Substitutions in a nanobody against Kingella DNA primase

The target is DNA primase from Kingella: MQRLNSEVIKQAATGQWRYILPCIGIPESSLSNKHQPCPLCGGKDRYRFDDKQGLGTYICNQCGAGDGFGFIMQWQQCSFPEALETVARILGIEQGAVEPNTA

The starting nanobody, numbered sequentially along its chain: QVQLQESGGGLVQAGGSLRLSCAASGSIDEILAMGWYRQAPGKLRELVAAIYDDGDTDYADSVKGRFTISRDNAKNTVYLQMNSLKAEDTAVYYCNAKAIVGLRAGDYWGQGTQVTVSS

This is the structural model for those sequences.
Amino acid sequence: MQRLNSEVIKQAATGQWRYILPCIGIPESSLSNKHQPCPLCGGKDRYRFDDKQGLGTYICNQCGAGDGFGFIMQWQQCSFPEALETVARILGIEQGAVEPNTA
Amino acid sequence: QVQLQESGGGLVQAGGSLRLSCAASGSIDEILAMGWYRQAPGKLRELVAAIYDDGDTDYADSVKGRFTISRDNAKNTVYLQMNSLKAEDTAVYYCNAKAIVGLRAGDYWGQGTQVTVSS
């Protein structure tokens, strides 16, 4: 079920955002809880990554706040289903797959 | 399931003041930020002011020094004190809350309250 896959992906992503976000090109330096330039809008000293409840949350005083999925949607200019697919691929979760093929 | 209740809009003469209030209610695990946006006819919605969970604030340049955002720590309520109002401030003002509900942080919006500044 599409709804069930969404919940599985959301749960699996919880607590994993410091791993997931670098996989899409976000510098690890942007994942500190210190104010710094915003990777989304370029605003200086207006962004921090606080990862509330393991949800990958961030605050930008210029472009607002969101969670890790919201960040991917803005970063890649994509829909929520597309962000889910990206996260599932990074975490090795696929519809109908038991395990990702690991080396 | 998250509801935002706005109040305090109305008609005011230029140079006057208004205070907007917005209370968030419903199944909310955590408020990350609250704020005010405004939209005049034929224009894009713009940020007016935001207040974040760490107490940091952000203001549009056009309102700095005239508007003050604040919050009531106990009640998930945000206020916008609007002083020295100008005709250019005429717009529908929308409350926004960014909140955690379940496994997502989402944006929630009020219905809007009209502010009209007469010259």

All structures, and all gains or losses in binding, are computed rather than measured.

The first step is R104G, and computationally this binder compares unfavorably with the starting design, our template. In CDR3, R104 forms a salt bridge with target D67 and lies against K10, F69 and F80. Glycine has no side chain to do either job and only grazes D67.

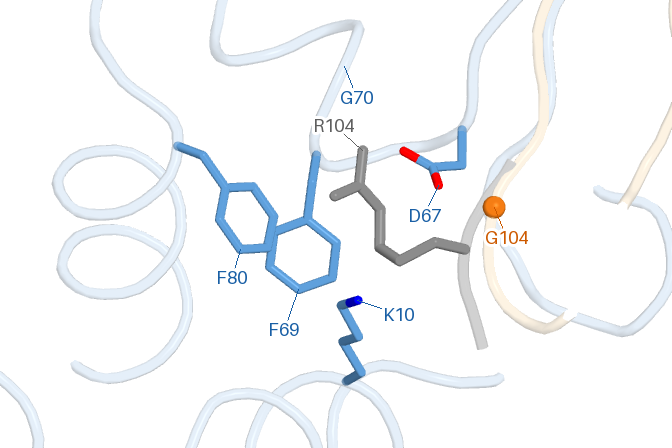
R104G beside target K10, D67, F69 and F80, with the old side chain gray, the new residue orange and target residues blue. Only one of the repeated predictions is pictured each time, with dashes for its possible hydrogen bonds; the text follows the consensus of the predictions, so the two can differ.

L32Y+I100V is predicted to make essentially no difference to binding. The tyrosine in CDR1 keeps the leucine's contacts with target K52 and T57 and adds I59, while the shorter valine in CDR3 gives up target T57. Binder A105 also stops packing against target D67. The gains and losses may cancel, and the template stays.

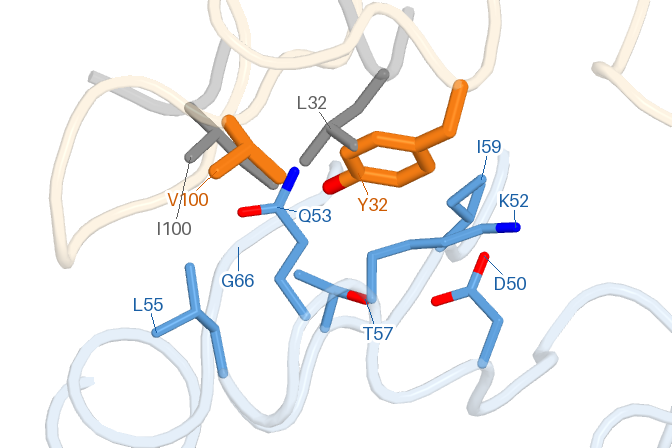
L32Y+I100V with target K52, Q53, L55, T57 and I59.

In this model, D29H+R104D appears to leave the binder worse at binding. Binder position 29 only brushes target Q53 with either residue. D104 finds a salt bridge to target K10, but loses the arginine's packing and puts a negative charge beside target D67, which makes it the likelier cause.

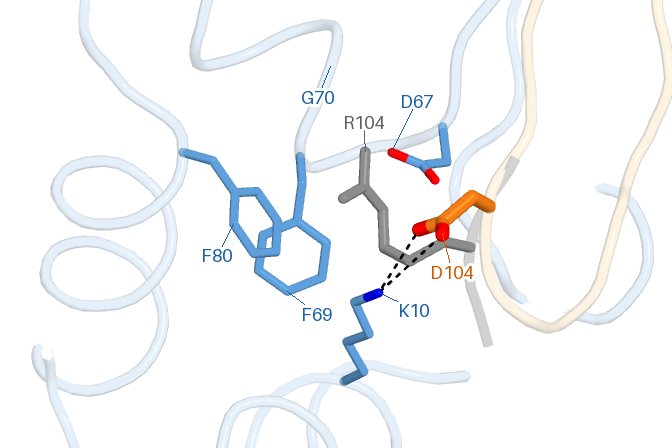
R104D with target K10, D67, F69 and F80.

The predicted effect of Y52Q+A99V is to improve binding, and it becomes the template. In CDR2, glutamine keeps the tyrosine's contact with target I59 and adds a hydrogen bond to R48. Binder D58 now also packs against target R46, and binder L103 against target L55. Position 99 makes no lasting contact before or after, so the new hydrogen bond is the more obvious explanation, though valine could help by shaping CDR3.

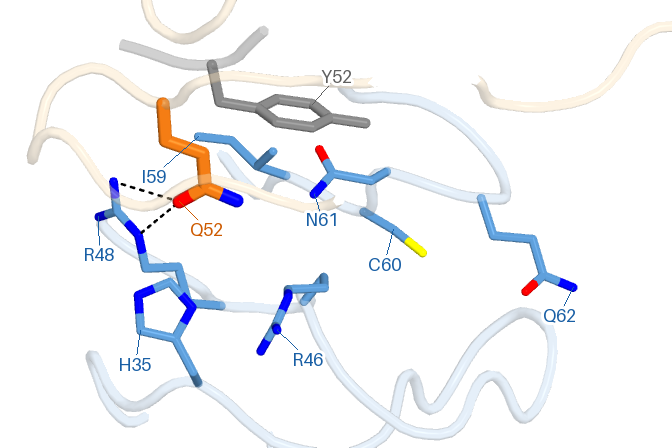
Y52Q with target R46, R48, I59 and N61.

Next comes R104I+A105F, which is expected to bind more weakly than the template. Isoleucine retains none of the arginine's contacts. Phenylalanine spreads over target A65, G66 and D67, but the alanine's backbone hydrogen bond to D67 is gone. Farther off, binder E30 loses its salt bridge to target K52, so the disturbance seems to reach beyond CDR3.

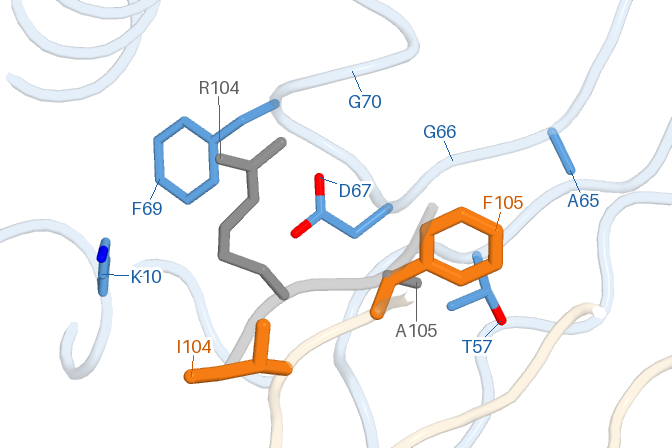
R104I+A105F with target K10, A65, G66, D67 and F69.

Computationally, the binder carrying L103G+R104M compares favorably with the template, and replaces it. The local contacts do not explain this: glycine gives up the leucine's packing against target K10 and L55, and methionine merely skims target D67. The gains lie elsewhere, with binder Q52 hydrogen bonding to target N61, and binder E30 and D54 settling against target K52 and R48, respectively. Perhaps a more flexible CDR3 lets the other loops seat better.

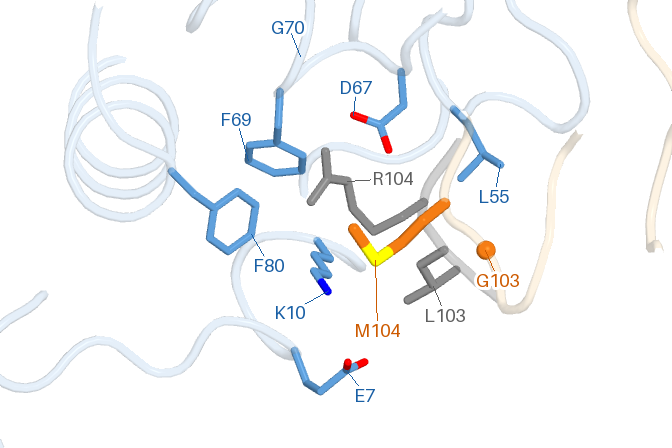
L103G+R104M with target K10, L55, D67, F69 and F80.

M104R is predicted to improve binding, and it is carried forward. The restored arginine recovers its salt bridge with target D67 and its packing against D67 and F80. This single substitution shows that the model prefers arginine to methionine here, which implies that the previous gain comes from L103G, in spite of R104M.

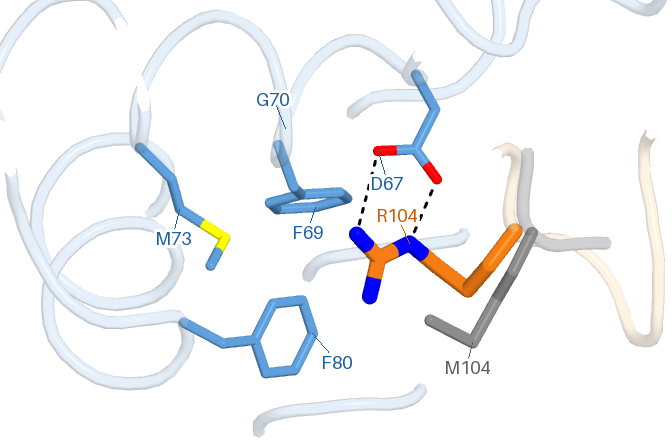
M104R with target D67, F69 and F80.

In this model, L32Y+A33L appears to leave the binder far worse at binding. In the template, L32 rests on target K52, T57 and I59, while A33 scarcely reaches I59. The variant cannot be placed reliably on the target, so there are no new contacts to read. Since L32Y is tolerated in an earlier pairing, suspicion falls on the extra bulk at 33, alone or together with the tyrosine.

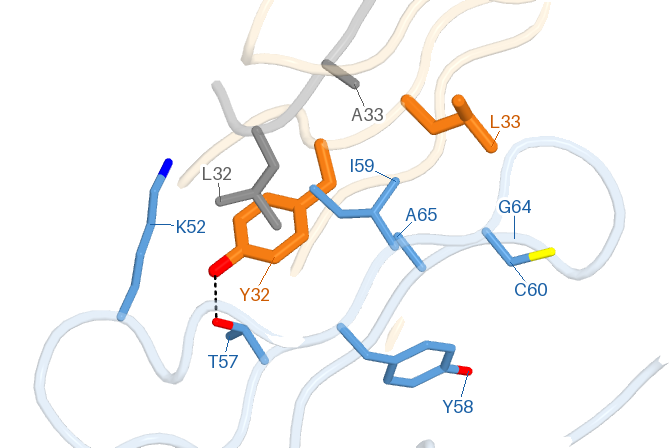
L32Y+A33L with target K52, T57 and I59.

What K98T+A105N does to predicted binding is reduce it sharply. In the template, K98 lies along target G64 and A65, and A105 sits against target G66 and D67, with a backbone hydrogen bond to the latter. Again, no trustworthy arrangement of the complex emerges. Either substitution could spoil the close fit against this glycine-rich target loop.

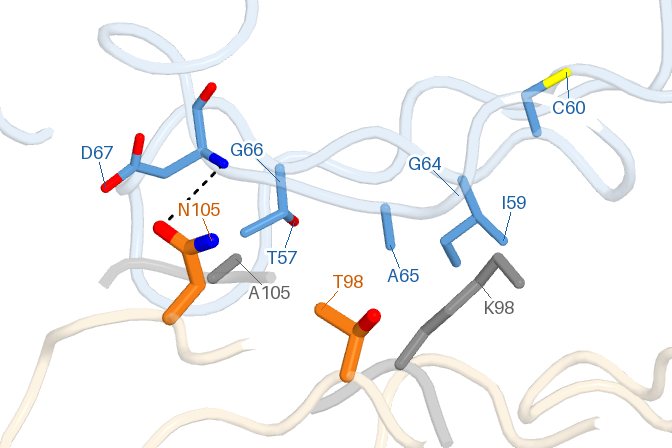
K98T+A105N with target G64, A65, G66 and D67.

The next step, Y59I+R104S, gives a binder expected to bind more weakly than the template. Binder Y59 has only a glancing contact with target R46 to lose. Serine at 104, short and uncharged, forfeits the salt bridge to target D67 and the packing against F80, and binder L32 slips off target T57. The missing arginine is the more plausible cause.

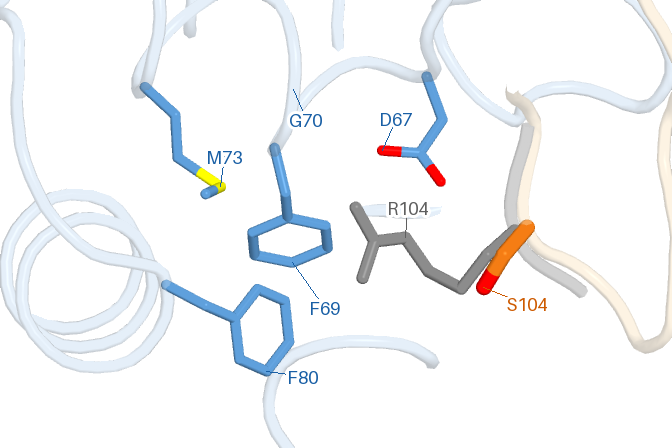
R104S with target D67, F69 and F80.

Computationally, the binder carrying L32M binds comparably to the template, which is retained. Methionine touches the same target residues as leucine, K52, T57 and I59. A flexible hydrophobic side chain of similar volume seems to cover this patch equally well.

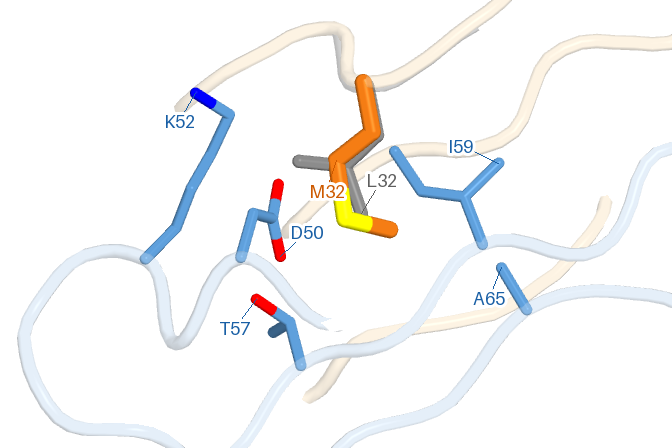
L32M with target K52, T57 and I59.

Q52E+R104Y is expected to leave binding about where it is, and is not adopted. Glutamate turns the hydrogen bond with target R48 into a salt bridge, keeps the bond to N61 and adds one to H35, but leaves I59. Meanwhile binder D54 loses its own hydrogen bond to H35 and its packing against R48. Tyrosine at 104 gives up the salt bridge to target D67 and lies against K10, F69 and F80. Aromatic packing may substitute for the charge pair, although one substitution could also be masking the other.

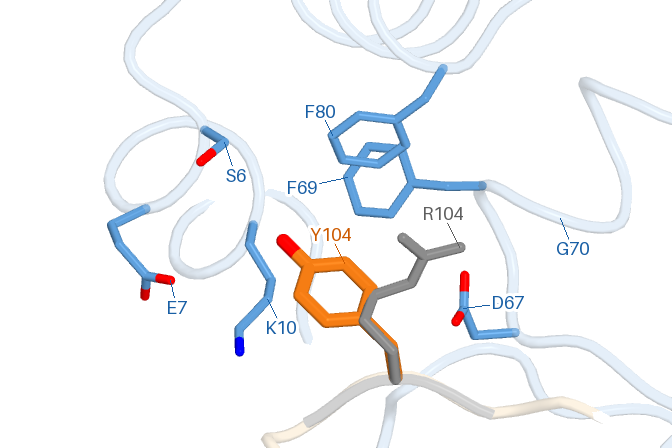
R104Y with target K10, D67, F69 and F80.

In this model, Q52E+A105I appears to make the binder much worse at binding. E52 makes the same contacts as in the preceding step, at the same cost to binder D54, which points toward A105I without proving it. Isoleucine extends its packing to target T57 and A65, yet the backbone hydrogen bond to D67 disappears. A branched side chain may hold the binder's main chain out of position.

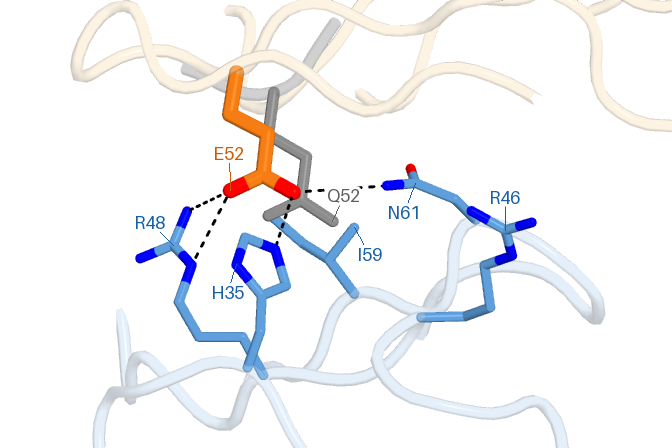
Q52E with target H35, R48, I59 and N61.

The modelled effect of E30D+Q52Y is to reduce binding. The shorter aspartate keeps the salt bridge to target K52 but loses the hydrogen bond to Q53. Tyrosine packs against target H35, R48 and I59 and still bonds to N61, but lacks the glutamine's hydrogen bond to R48, and binder D53 loses its salt bridge to that arginine too. The added packing apparently does not repay the polar losses.

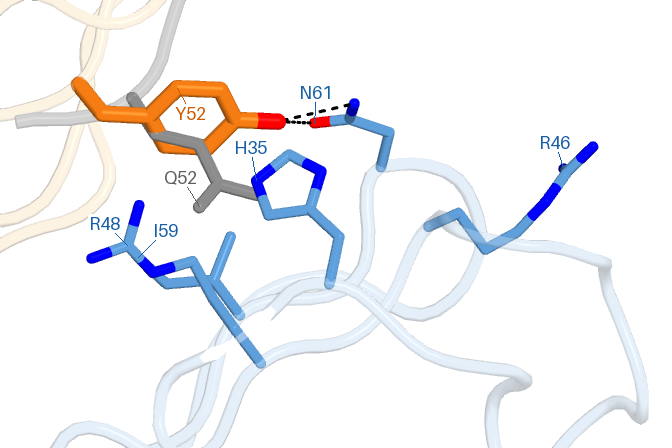
Q52Y with target H35, R48, I59 and N61.

With K98R+A105T, the binder is predicted to bind far more weakly than the template. Locally little looks amiss: arginine stays on target G64 and A65 and adds a hydrogen bond to the backbone of C60, while threonine bonds to the backbone of target D67 in place of the alanine's main-chain bond. However, binder D107 loses its hold on target G64 and A65, and binder I100 leaves target T57. The larger side chains may be displacing their CDR3 neighbors.

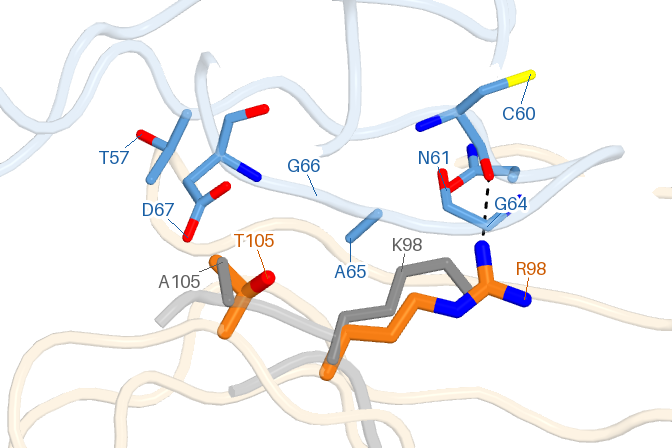
K98R+A105T with target C60, G64, A65, G66 and D67.

Computationally, the binder carrying Y59L+D107K compares very unfavorably with the template. Position 59 again loses only a marginal contact, though binder L47 also comes away from target R46. D107 packs against target G64 and hydrogen bonds to the backbone of A65, presumably as the acceptor. Lysine cannot accept such a bond and hardly reaches G64. The charge reversal is the stronger suspect, but binder Y59 is never changed alone and may matter too.

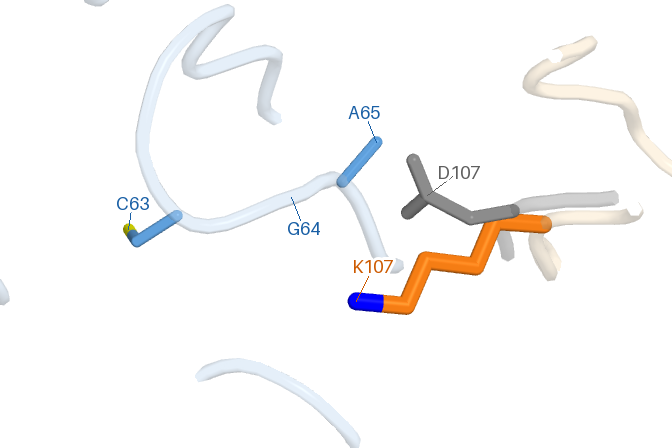
D107K with target C63, G64 and A65.

L32I is predicted to impair binding. Isoleucine keeps only target I59, losing K52 and T57, and binder I100 also comes off T57. Since methionine serves as well as leucine, the problem looks like shape: isoleucine is just as hydrophobic, but it branches next to the backbone and seems unable to span the patch.

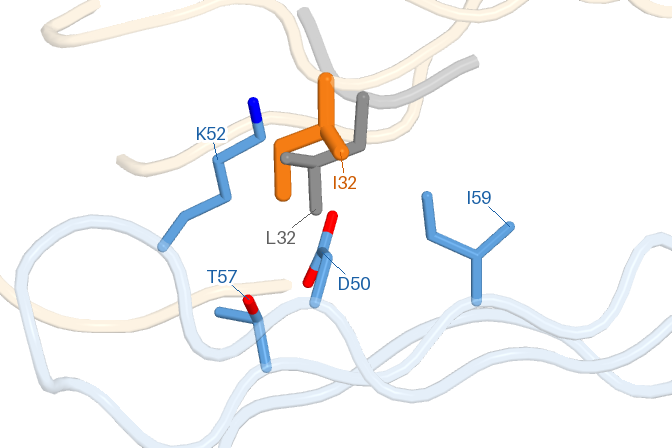
L32I with target K52, T57 and I59.

In this model, D58G appears to leave the binder far worse at binding. The CDR2 aspartate packs against target R46, forms a salt bridge with it and hydrogen bonds to target N61. Glycine keeps only a faint contact with N61, and binder L47 loses R46 as well. This lone substitution marks D58 as a likely anchor, though glycine may also loosen the backbone.

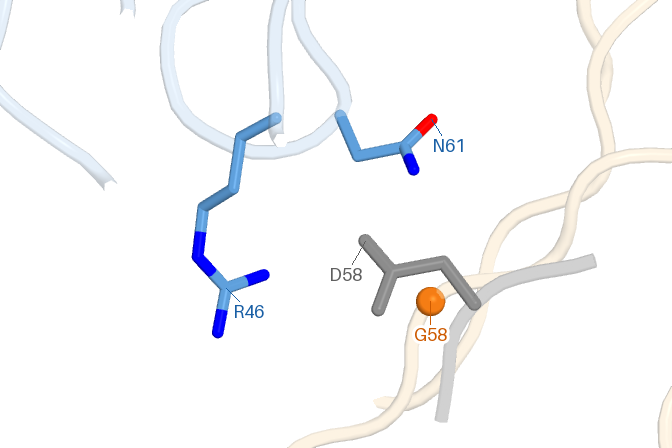
D58G with target R46 and N61.

The best design overall is the template reached with M104R. It differs from the start by Y52Q+A99V+L103G, has a confidently modelled interface and is predicted to bind far better.

Its sequence is: QVQLQESGGGLVQAGGSLRLSCAASGSIDEILAMGWYRQAPGKLRELVAAIQDDGDTDYADSVKGRFTISRDNAKNTVYLQMNSLKAEDTAVYYCNAKVIVGGRAGDYWGQGTQVTVSS

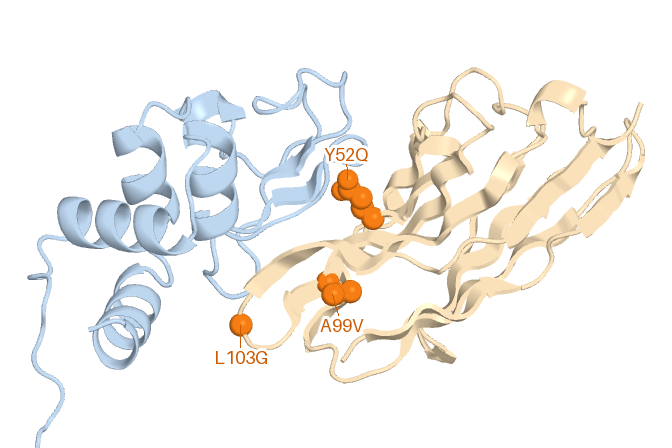
The whole final complex, with the target pale blue, the binder pale orange and the side chains that differ from the start as orange spheres.

The predictions favor a binder that meets the target's basic R46, R48 and K52 with acidic and polar side chains. Binder D58, paired with target R46 and N61, has the clearest support. Binder D53 and D54 pair with target R48, and binder E30 reaches both K52 and Q53 on the target. At binder position 52, designs with glutamine, which bonds to target R48 and N61, fare better than those with tyrosine, although that change always comes with another. Binder position 32 wants leucine or methionine across target K52, T57 and I59, with binder I100 packing alongside.

In CDR3, the predictions favor a close fit to the target loop from G64 to D67, made by binder K98, a small A105 with its backbone hydrogen bond, and an acidic D107. Glycine is preferred to leucine at 103. Arginine at 104 joins target D67 and F80, with tyrosine a possible alternative seen only alongside Q52E.

The binder changes to avoid are removing the acid at 58, putting isoleucine at 32 and placing a small or acidic residue at 104. On the less direct evidence of paired substitutions, added bulk at 33 or 105, replacement of K98 and a positive charge at 107 also look costly for predicted binding.